# Nanobody substitutions against Colicin-D

The target is Colicin-D, from Enterobacteriaceae.

Target sequence: MSRLKLIELGRDSLNRKISVNEFVSNIVIARRESYGSEEANKDIDHCAGELFIIADCFNPEPDRESYELDETGLRNEVKATLEKFHLL

Starting nanobody, numbered sequentially along the chain: QLQLVESGGGLVQPGGSLRLSCAASGFTFSRYSMAWVRQPHGKGLEYIATILARLGETYYSDSVKGRFTISRDNAKNTLYLQMNSLKPEDTAMYYCARLIRRRGFIIDYKGQGTQVTVSS

Predicted starting complex, target first:
């Protein structure tokens, strides 16, 4: 039940091992499973939080707002976030 | 026309409670992450509580964690802040804010605020 699971979901979405829809649904499950656990590594903790926020901005439909992410935008943000925390 | 209208502020004794409301209009409320931010007189803005648009996760500053609860009712286009165990340090103007993500959250619209004063 580690926040590392959220990082792995991010990597899997970049590597196309899972779809973006699977990433968004699985990150909710992984976040719930990490409740009550402490994460001592601040970079993992903050990176996982950012990935969850990225998932929250996903909208696959054409009516998406300018700040919302399509599939390509989501993968770009996931990659940039993992790079920022040196967890790519 | 985009509007965020805060209400529910007032004067309250230390240890008391208040519930703030923010009525949103002019945009699709459910698509935006929202925050309560506050500004003590003569000081800068402090982010105190955030609620995500789609996934509903909430975040709190250490100064209010355990005492304040952010919530939203998307059917009523309304954001709430339940404030319990109020302290004099909580005295501030409280603003409802609409957030967008650009390498982090930024406020793209903020209401005019409601005053909360915690004093004997």
């Amino acid at each position: 039940m580690s926040r590392l699971k959220l990082i792995e979901l991010g990597r899997d979405s970049l590597n196309r091992k899972i779809s973006v829809n699977e990433f968004v649904s699985n990150i909710v499950i992984a976040r719930r499973e990490s409740y009550g656990s402490e994460e001592a590594n601040k970079d993992i903790d903050h990176c996982a939080g950012e990935l969850f926020i990225i998932a929250d901005c996903f909208n696959p439909e054409p009516d998406r707002e300018s700040y919302e992410l399509d599939e390509t935008g989501l993968r770009n943000e996931v990659k940039a976030t993992l790079e920022k925390f040196h967890l790519l | 026309q985009l509007q965020l209208v805060e209400s529910g502020g007032g004067l309250v004794q230390p240890g008391g409670s208040l519930r703030l409301s923010c009525a949103a209009s002019g945009f699709t409320f459910s698509r935006y992450s929202m925050a309560w931010v506050r500004q003590p007189h003569g000081k800068g803005l402090e982010y105190i509580a955030t609620i995500l648009a789609r996934l509903g996760e909430t975040y709190y500053s250490d100064s209010v964690k355990g005492r304040f609860t952010i919530s939203r009712d998307n059917a009523k286009n309304t954001l709430y802040l339940q404030m319990n165990s109020l302290k004099p340090e909580d005295t501030a103007m409280y603003y409802c804010a609409r957030l967008i993500r650009r390498r982090g959250f930024i406020i793209d619209y903020k209401g005019q605020g409601t005053q909360v004063t915690v004093s004997s």

Every structure and every effect on binding described here comes from computational prediction, not measurement.

1. Q: Nanobody R31 forms a salt bridge and a hydrogen bond with target D63, and its backbone hydrogen-bonds to target Y67. Is R31N a good idea for binding?

A: Bad idea; predicted binding drops, and the starting design remains the current lead. No reliable pose emerges, but losing the charge that pairs with D63 is a likely cause.

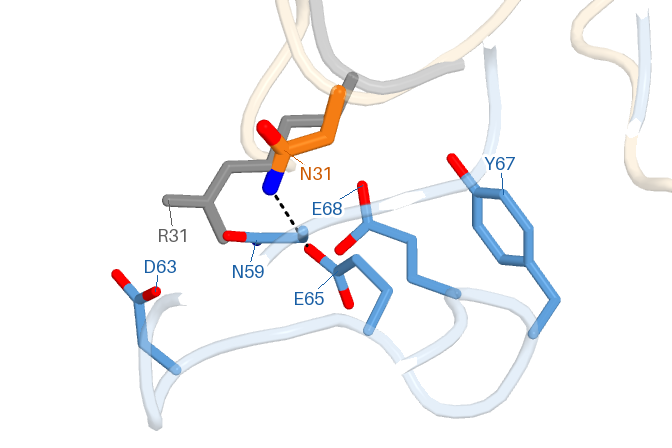
R31N near target N59, D63, E65, Y67 and E68, with the old side chain gray, the new one orange and target residues blue. Dashes in these pictures mark polar contacts in a single prediction; a bond that most other predictions lack is treated as absent in the text.

2. Q: The backbone of nanobody A53 hydrogen-bonds to target D56. What is your verdict on A53D: tighter, looser or the same?

A: Much looser, by prediction. The nanobody's placement becomes uncertain, plausibly because the new carboxylate repels D56.

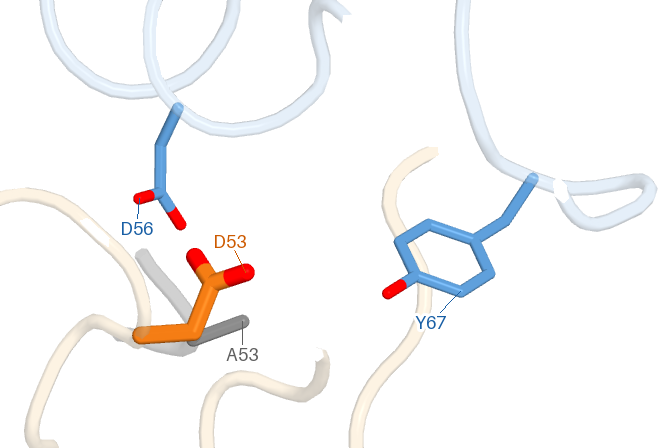
A53D with target D56 and Y67.

3. Q: Nanobody L52 rests against target F52, I53 and D56. Does L52A gain or lose affinity?

A: It loses a great deal of predicted affinity. There is no dependable pose to inspect, though alanine is probably too short to cover this largely hydrophobic patch.

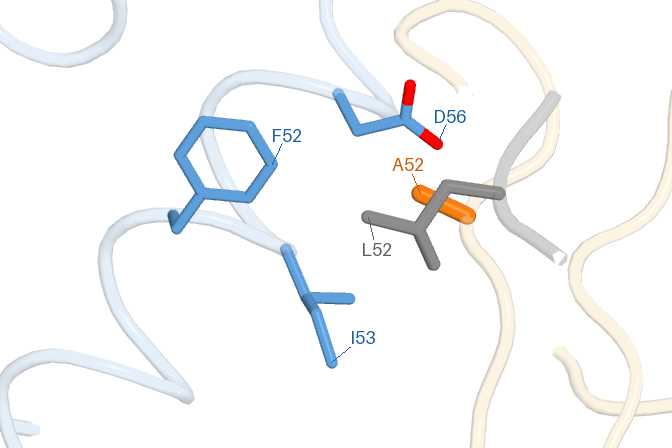
L52A with target F52, I53 and D56.

4. Q: Nanobody L55 lies against target V28, F52, A55 and D56, with a backbone hydrogen bond to D56. Good idea or bad: L55R?

A: Bad idea; predicted binding falls sharply. The variant has no convincing placement, perhaps because burying a charge among mostly nonpolar residues is costly.

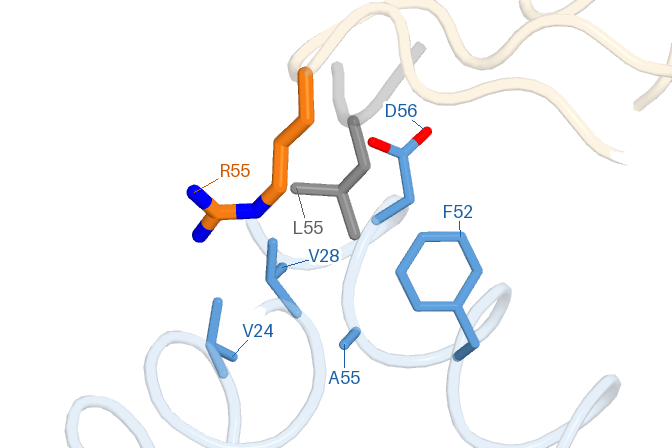
L55R with target V24, V28, F52, A55 and D56.

5. Q: Nanobody I100 leans on target Y67. Is binding tighter, looser or the same with I100T?

A: Looser, in the prediction. The new contacts cannot be established, but a smaller, more polar side chain is presumably a poorer partner for the aromatic ring.

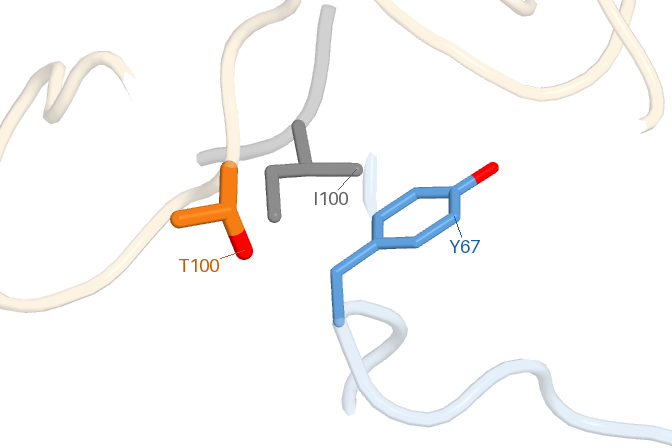
I100T with target Y67.

6. Q: Nanobody R101 forms salt bridges with target E50 and E77 and touches I54 and C57. Does R101Y gain or lose affinity?

A: It gains predicted affinity and becomes the current lead. The tyrosine hydrogen-bonds to target E50 and lies against I53, I54 and C57, while nanobody R103 now meets target A80. The ring likely suits this nonpolar surface, with its hydroxyl preserving a polar link.

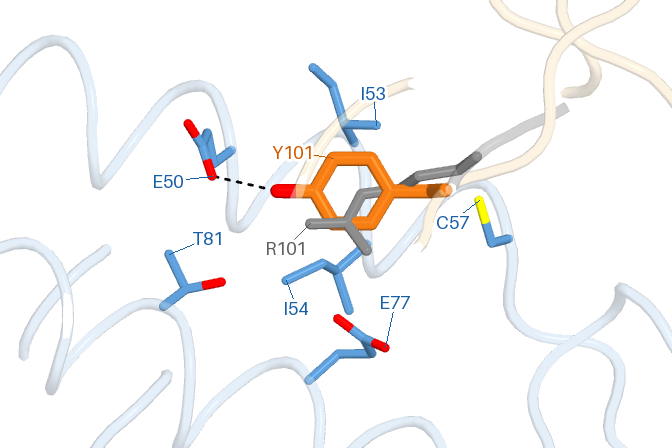
R101Y with target E50, I53, I54, C57, E77 and T81.

7. Q: Nanobody Y32 sits against target Y67. How about Y32V, good idea or bad?

A: Good idea; computed affinity rises, and this is now the current lead. Valine still touches target Y67, which gains a backbone hydrogen bond from nanobody T28 and contact with nanobody R98. Nanobody R31 settles against target E68 and gives up a salt bridge to E65. The smaller side chain may let its neighbors approach this target loop.

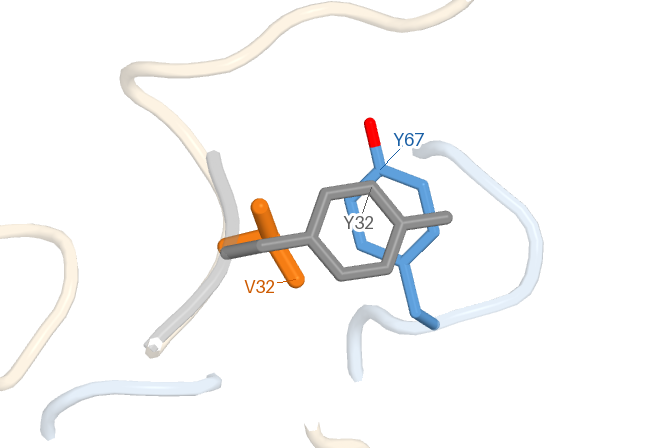
Y32V with target Y67.

8. Q: Nanobody E57 forms a salt bridge with target R31, hydrogen-bonds to Y35 and touches F52. Your verdict on E57W?

A: Predicted binding is looser. Tryptophan lies against the same residues but makes neither polar bond, suggesting that bulk cannot replace the charge pairing.

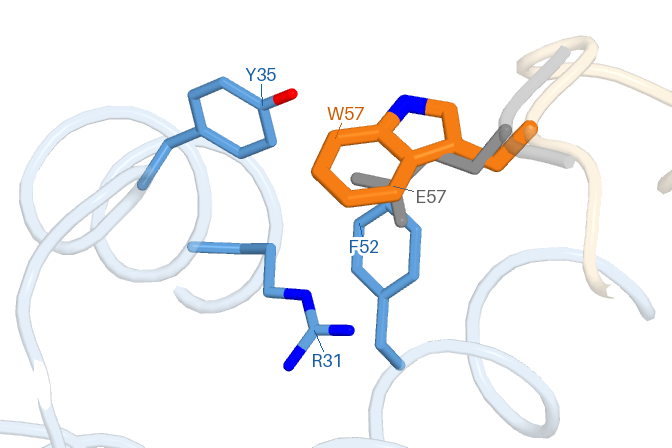
E57W with target R31, Y35 and F52.

9. Q: Nanobody Y101 hydrogen-bonds to target E50 and, in the current lead, contacts I53, I54 and E77. Does Y101N gain or lose affinity?

A: It is predicted to lose heavily. Asparagine only hydrogen-bonds to target E77, and nanobody Y59 loses contact with target I53. A short polar group apparently cannot replace the ring's packing.

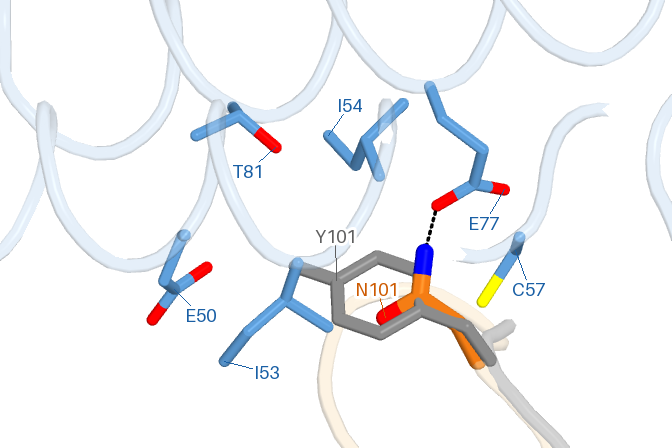
Y101N with target E50, I53, I54, C57, E77 and T81.

10. Q: Nanobody R102 hydrogen-bonds to the backbone of target S66. Is R102K a good idea or a bad one?

A: Neither, really. Predicted binding holds about steady, and the current lead keeps arginine. Lysine merely grazes target E77, so the S66 bond probably contributes little.

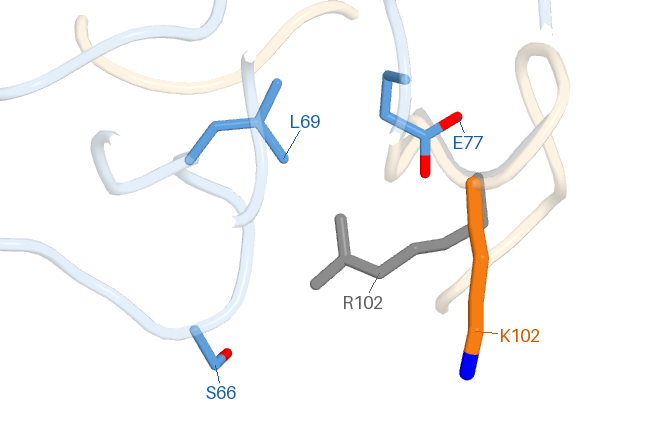
R102K with target S66, L69 and E77.

11. Q: Nanobody R98 rests on target Y67. Tighter, looser or the same with R98Y?

A: Far looser, as modelled. Tyrosine still meets Y67, but contacts shift elsewhere. At target D56, nanobody S33 gains a hydrogen bond and nanobody R54 trades one for packing. Nanobody Y59 leaves target I53, and nanobody R103 loses its salt bridge to target E77. The local contact does not explain the drop; the wider rearrangement might.

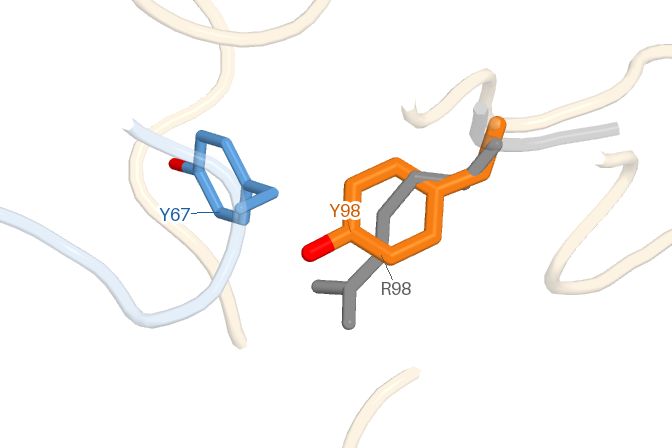
R98Y with target Y67.

12. Q: Nanobody Y101 bonds to target E50 and covers I53, I54 and E77. Does affinity rise or fall with Y101G?

A: Predicted affinity falls steeply. Glycine only brushes target I53, I54, C57, L69 and E77. Nanobody S33 gains a bond to target D56, and nanobody R102 reaches target E68 and L69, but nanobody R31, Y59 and R103 lose interactions. The gains seemingly cannot offset the missing ring.

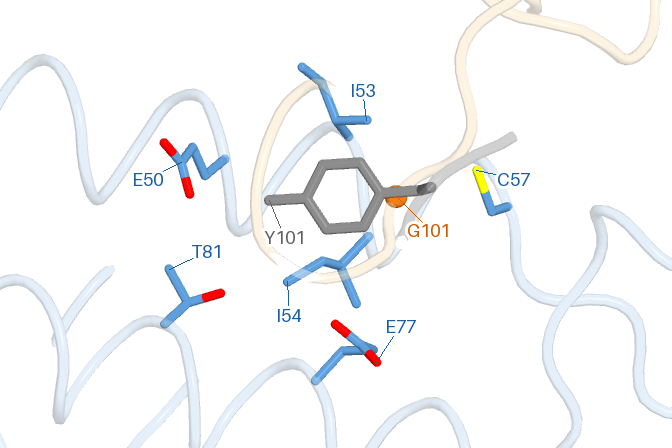
Y101G with target E50, I53, I54, C57, E77 and T81.

13. Q: Nanobody L55 contacts target V28, F52 and D56, with its backbone bonded to D56. Is L55F a good idea or a bad one?

A: Good idea; predicted affinity rises, making this the current lead. Phenylalanine keeps those interactions and also reaches target A55, while nanobody R54 settles against target D56. A larger, uncharged side chain probably fills this hydrophobic patch more fully.

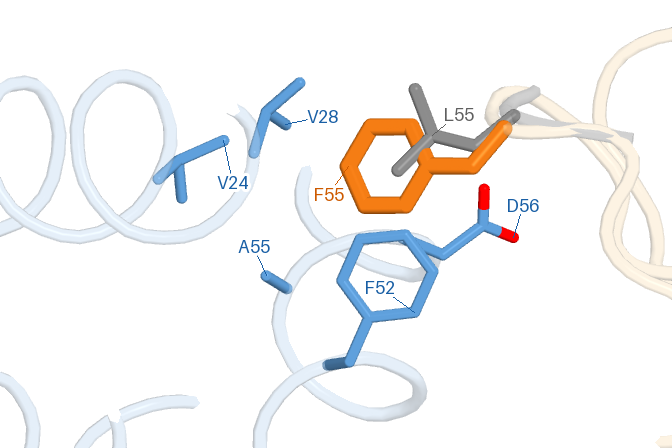
L55F with target V24, V28, F52, A55 and D56.

14. Q: Nanobody L52 still lies against target F52, I53 and D56. What is the verdict on L52G?

A: Much looser, by prediction. Glycine scarcely reaches target D56, and nanobody R54 loses its packing there. As with alanine, removing the leucine likely leaves a gap.

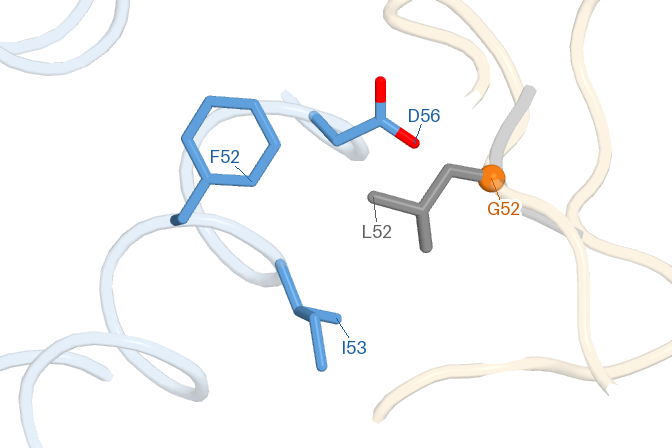
L52G with target F52, I53 and D56.

15. Q: Nanobody Y101 retains its bond to target E50 and its contacts with I53, I54 and E77. Does the reversion Y101R gain or lose affinity?

A: It loses predicted affinity. Arginine forms salt bridges with target E50 and E77 and touches I53, C57 and E77, but nanobody R103 loses its own bridge to E77. The arginines may compete, whereas tyrosine leaves that partner available.

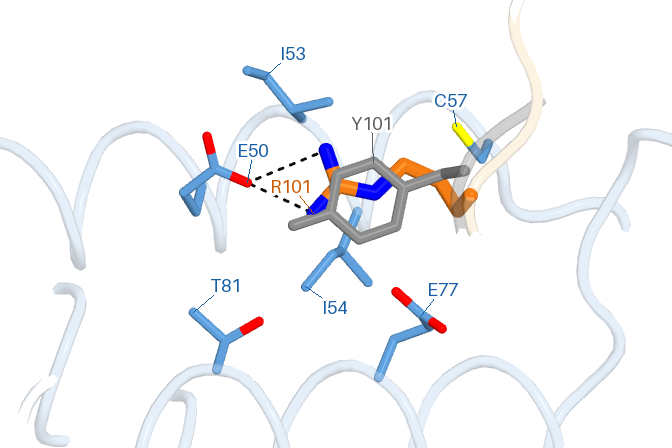
Y101R with target E50, I53, I54, C57, E77 and T81.

16. Q: Nanobody Y101 engages target E50, I53, I54 and E77. With L55F now in place, is Y101G a good idea or a bad one?

A: Bad idea; computed binding again drops sharply. Glycine makes only faint contact with target C57. Nanobody T28 loses its bond to target Y67, and nanobody R103 leaves target A80. Better packing at position 55 apparently cannot compensate.

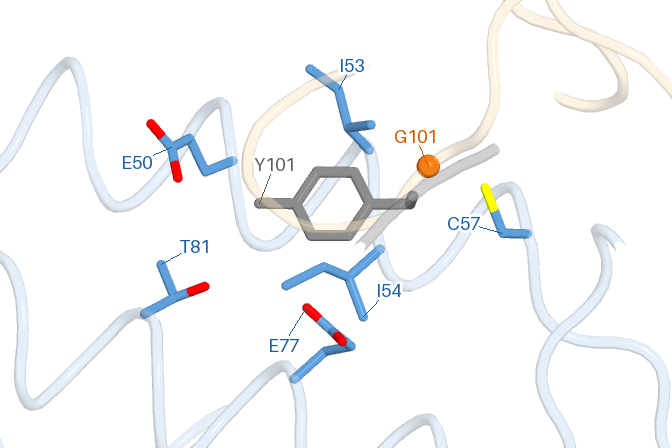
Y101G with target E50, I53, I54, C57, E77 and T81.

17. Q: Nanobody F105 touches target I53. Tighter, looser or the same with F105L?

A: About the same, as predicted, so the current lead keeps phenylalanine. Leucine also touches I53, suggesting that this contact needs no aromatic ring.

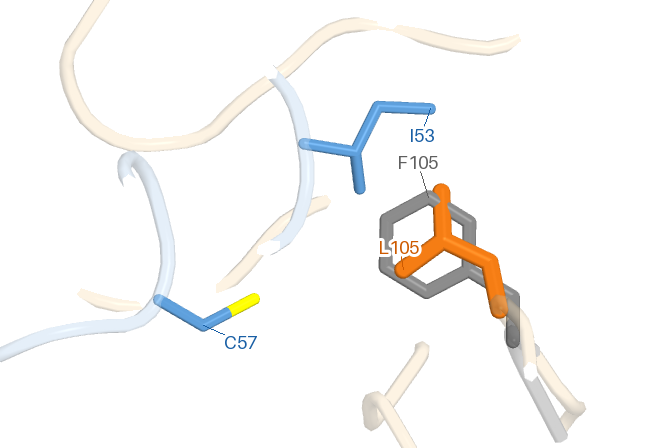
F105L with target I53 and C57.

The best design overall is Y32V/L55F/R101Y, which has a confidently modelled interface and is predicted to bind far better than the starting nanobody.

Its sequence: QLQLVESGGGLVQPGGSLRLSCAASGFTFSRVSMAWVRQPHGKGLEYIATILARFGETYYSDSVKGRFTISRDNAKNTLYLQMNSLKPEDTAMYYCARLIYRRGFIIDYKGQGTQVTVSS

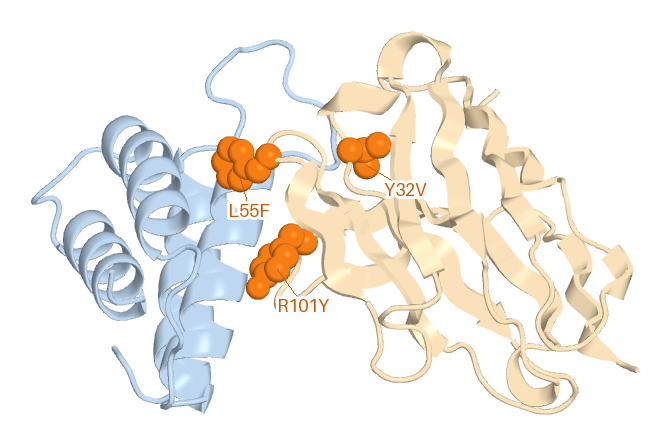
The whole final complex, with the target pale blue, the nanobody pale orange and the Y32V/L55F/R101Y side chains as orange spheres.

What does Colicin-D want from a binder? The predictions favor substantial hydrophobic side chains along the target helix spanning E50 to C57. Nanobody position 52 does far better with leucine than with alanine or glycine, and position 55 does best with phenylalanine. Position 101 favors tyrosine, which combines packing with a hydrogen bond to target E50; arginine is poorer, and asparagine and glycine are far poorer. Position 105 accepts phenylalanine or leucine.

At the target loop around Y67, the predictions favor a compact valine at nanobody position 32, isoleucine over threonine at 100, and arginine over tyrosine at 98. They also favor keeping complementary charges: nanobody R31 with target D63, and nanobody E57 with target R31. The pairing of nanobody R103 with target E77 may help too, though no variant tests it directly, while position 102 tolerates arginine or lysine.

The substitutions to avoid, by these predictions, are those that shrink nanobody positions 52 or 101, remove the charges at 31 or 57, put arginine on the nonpolar patch at 55, put tyrosine at 98, or place an acid at 53 beside target D56.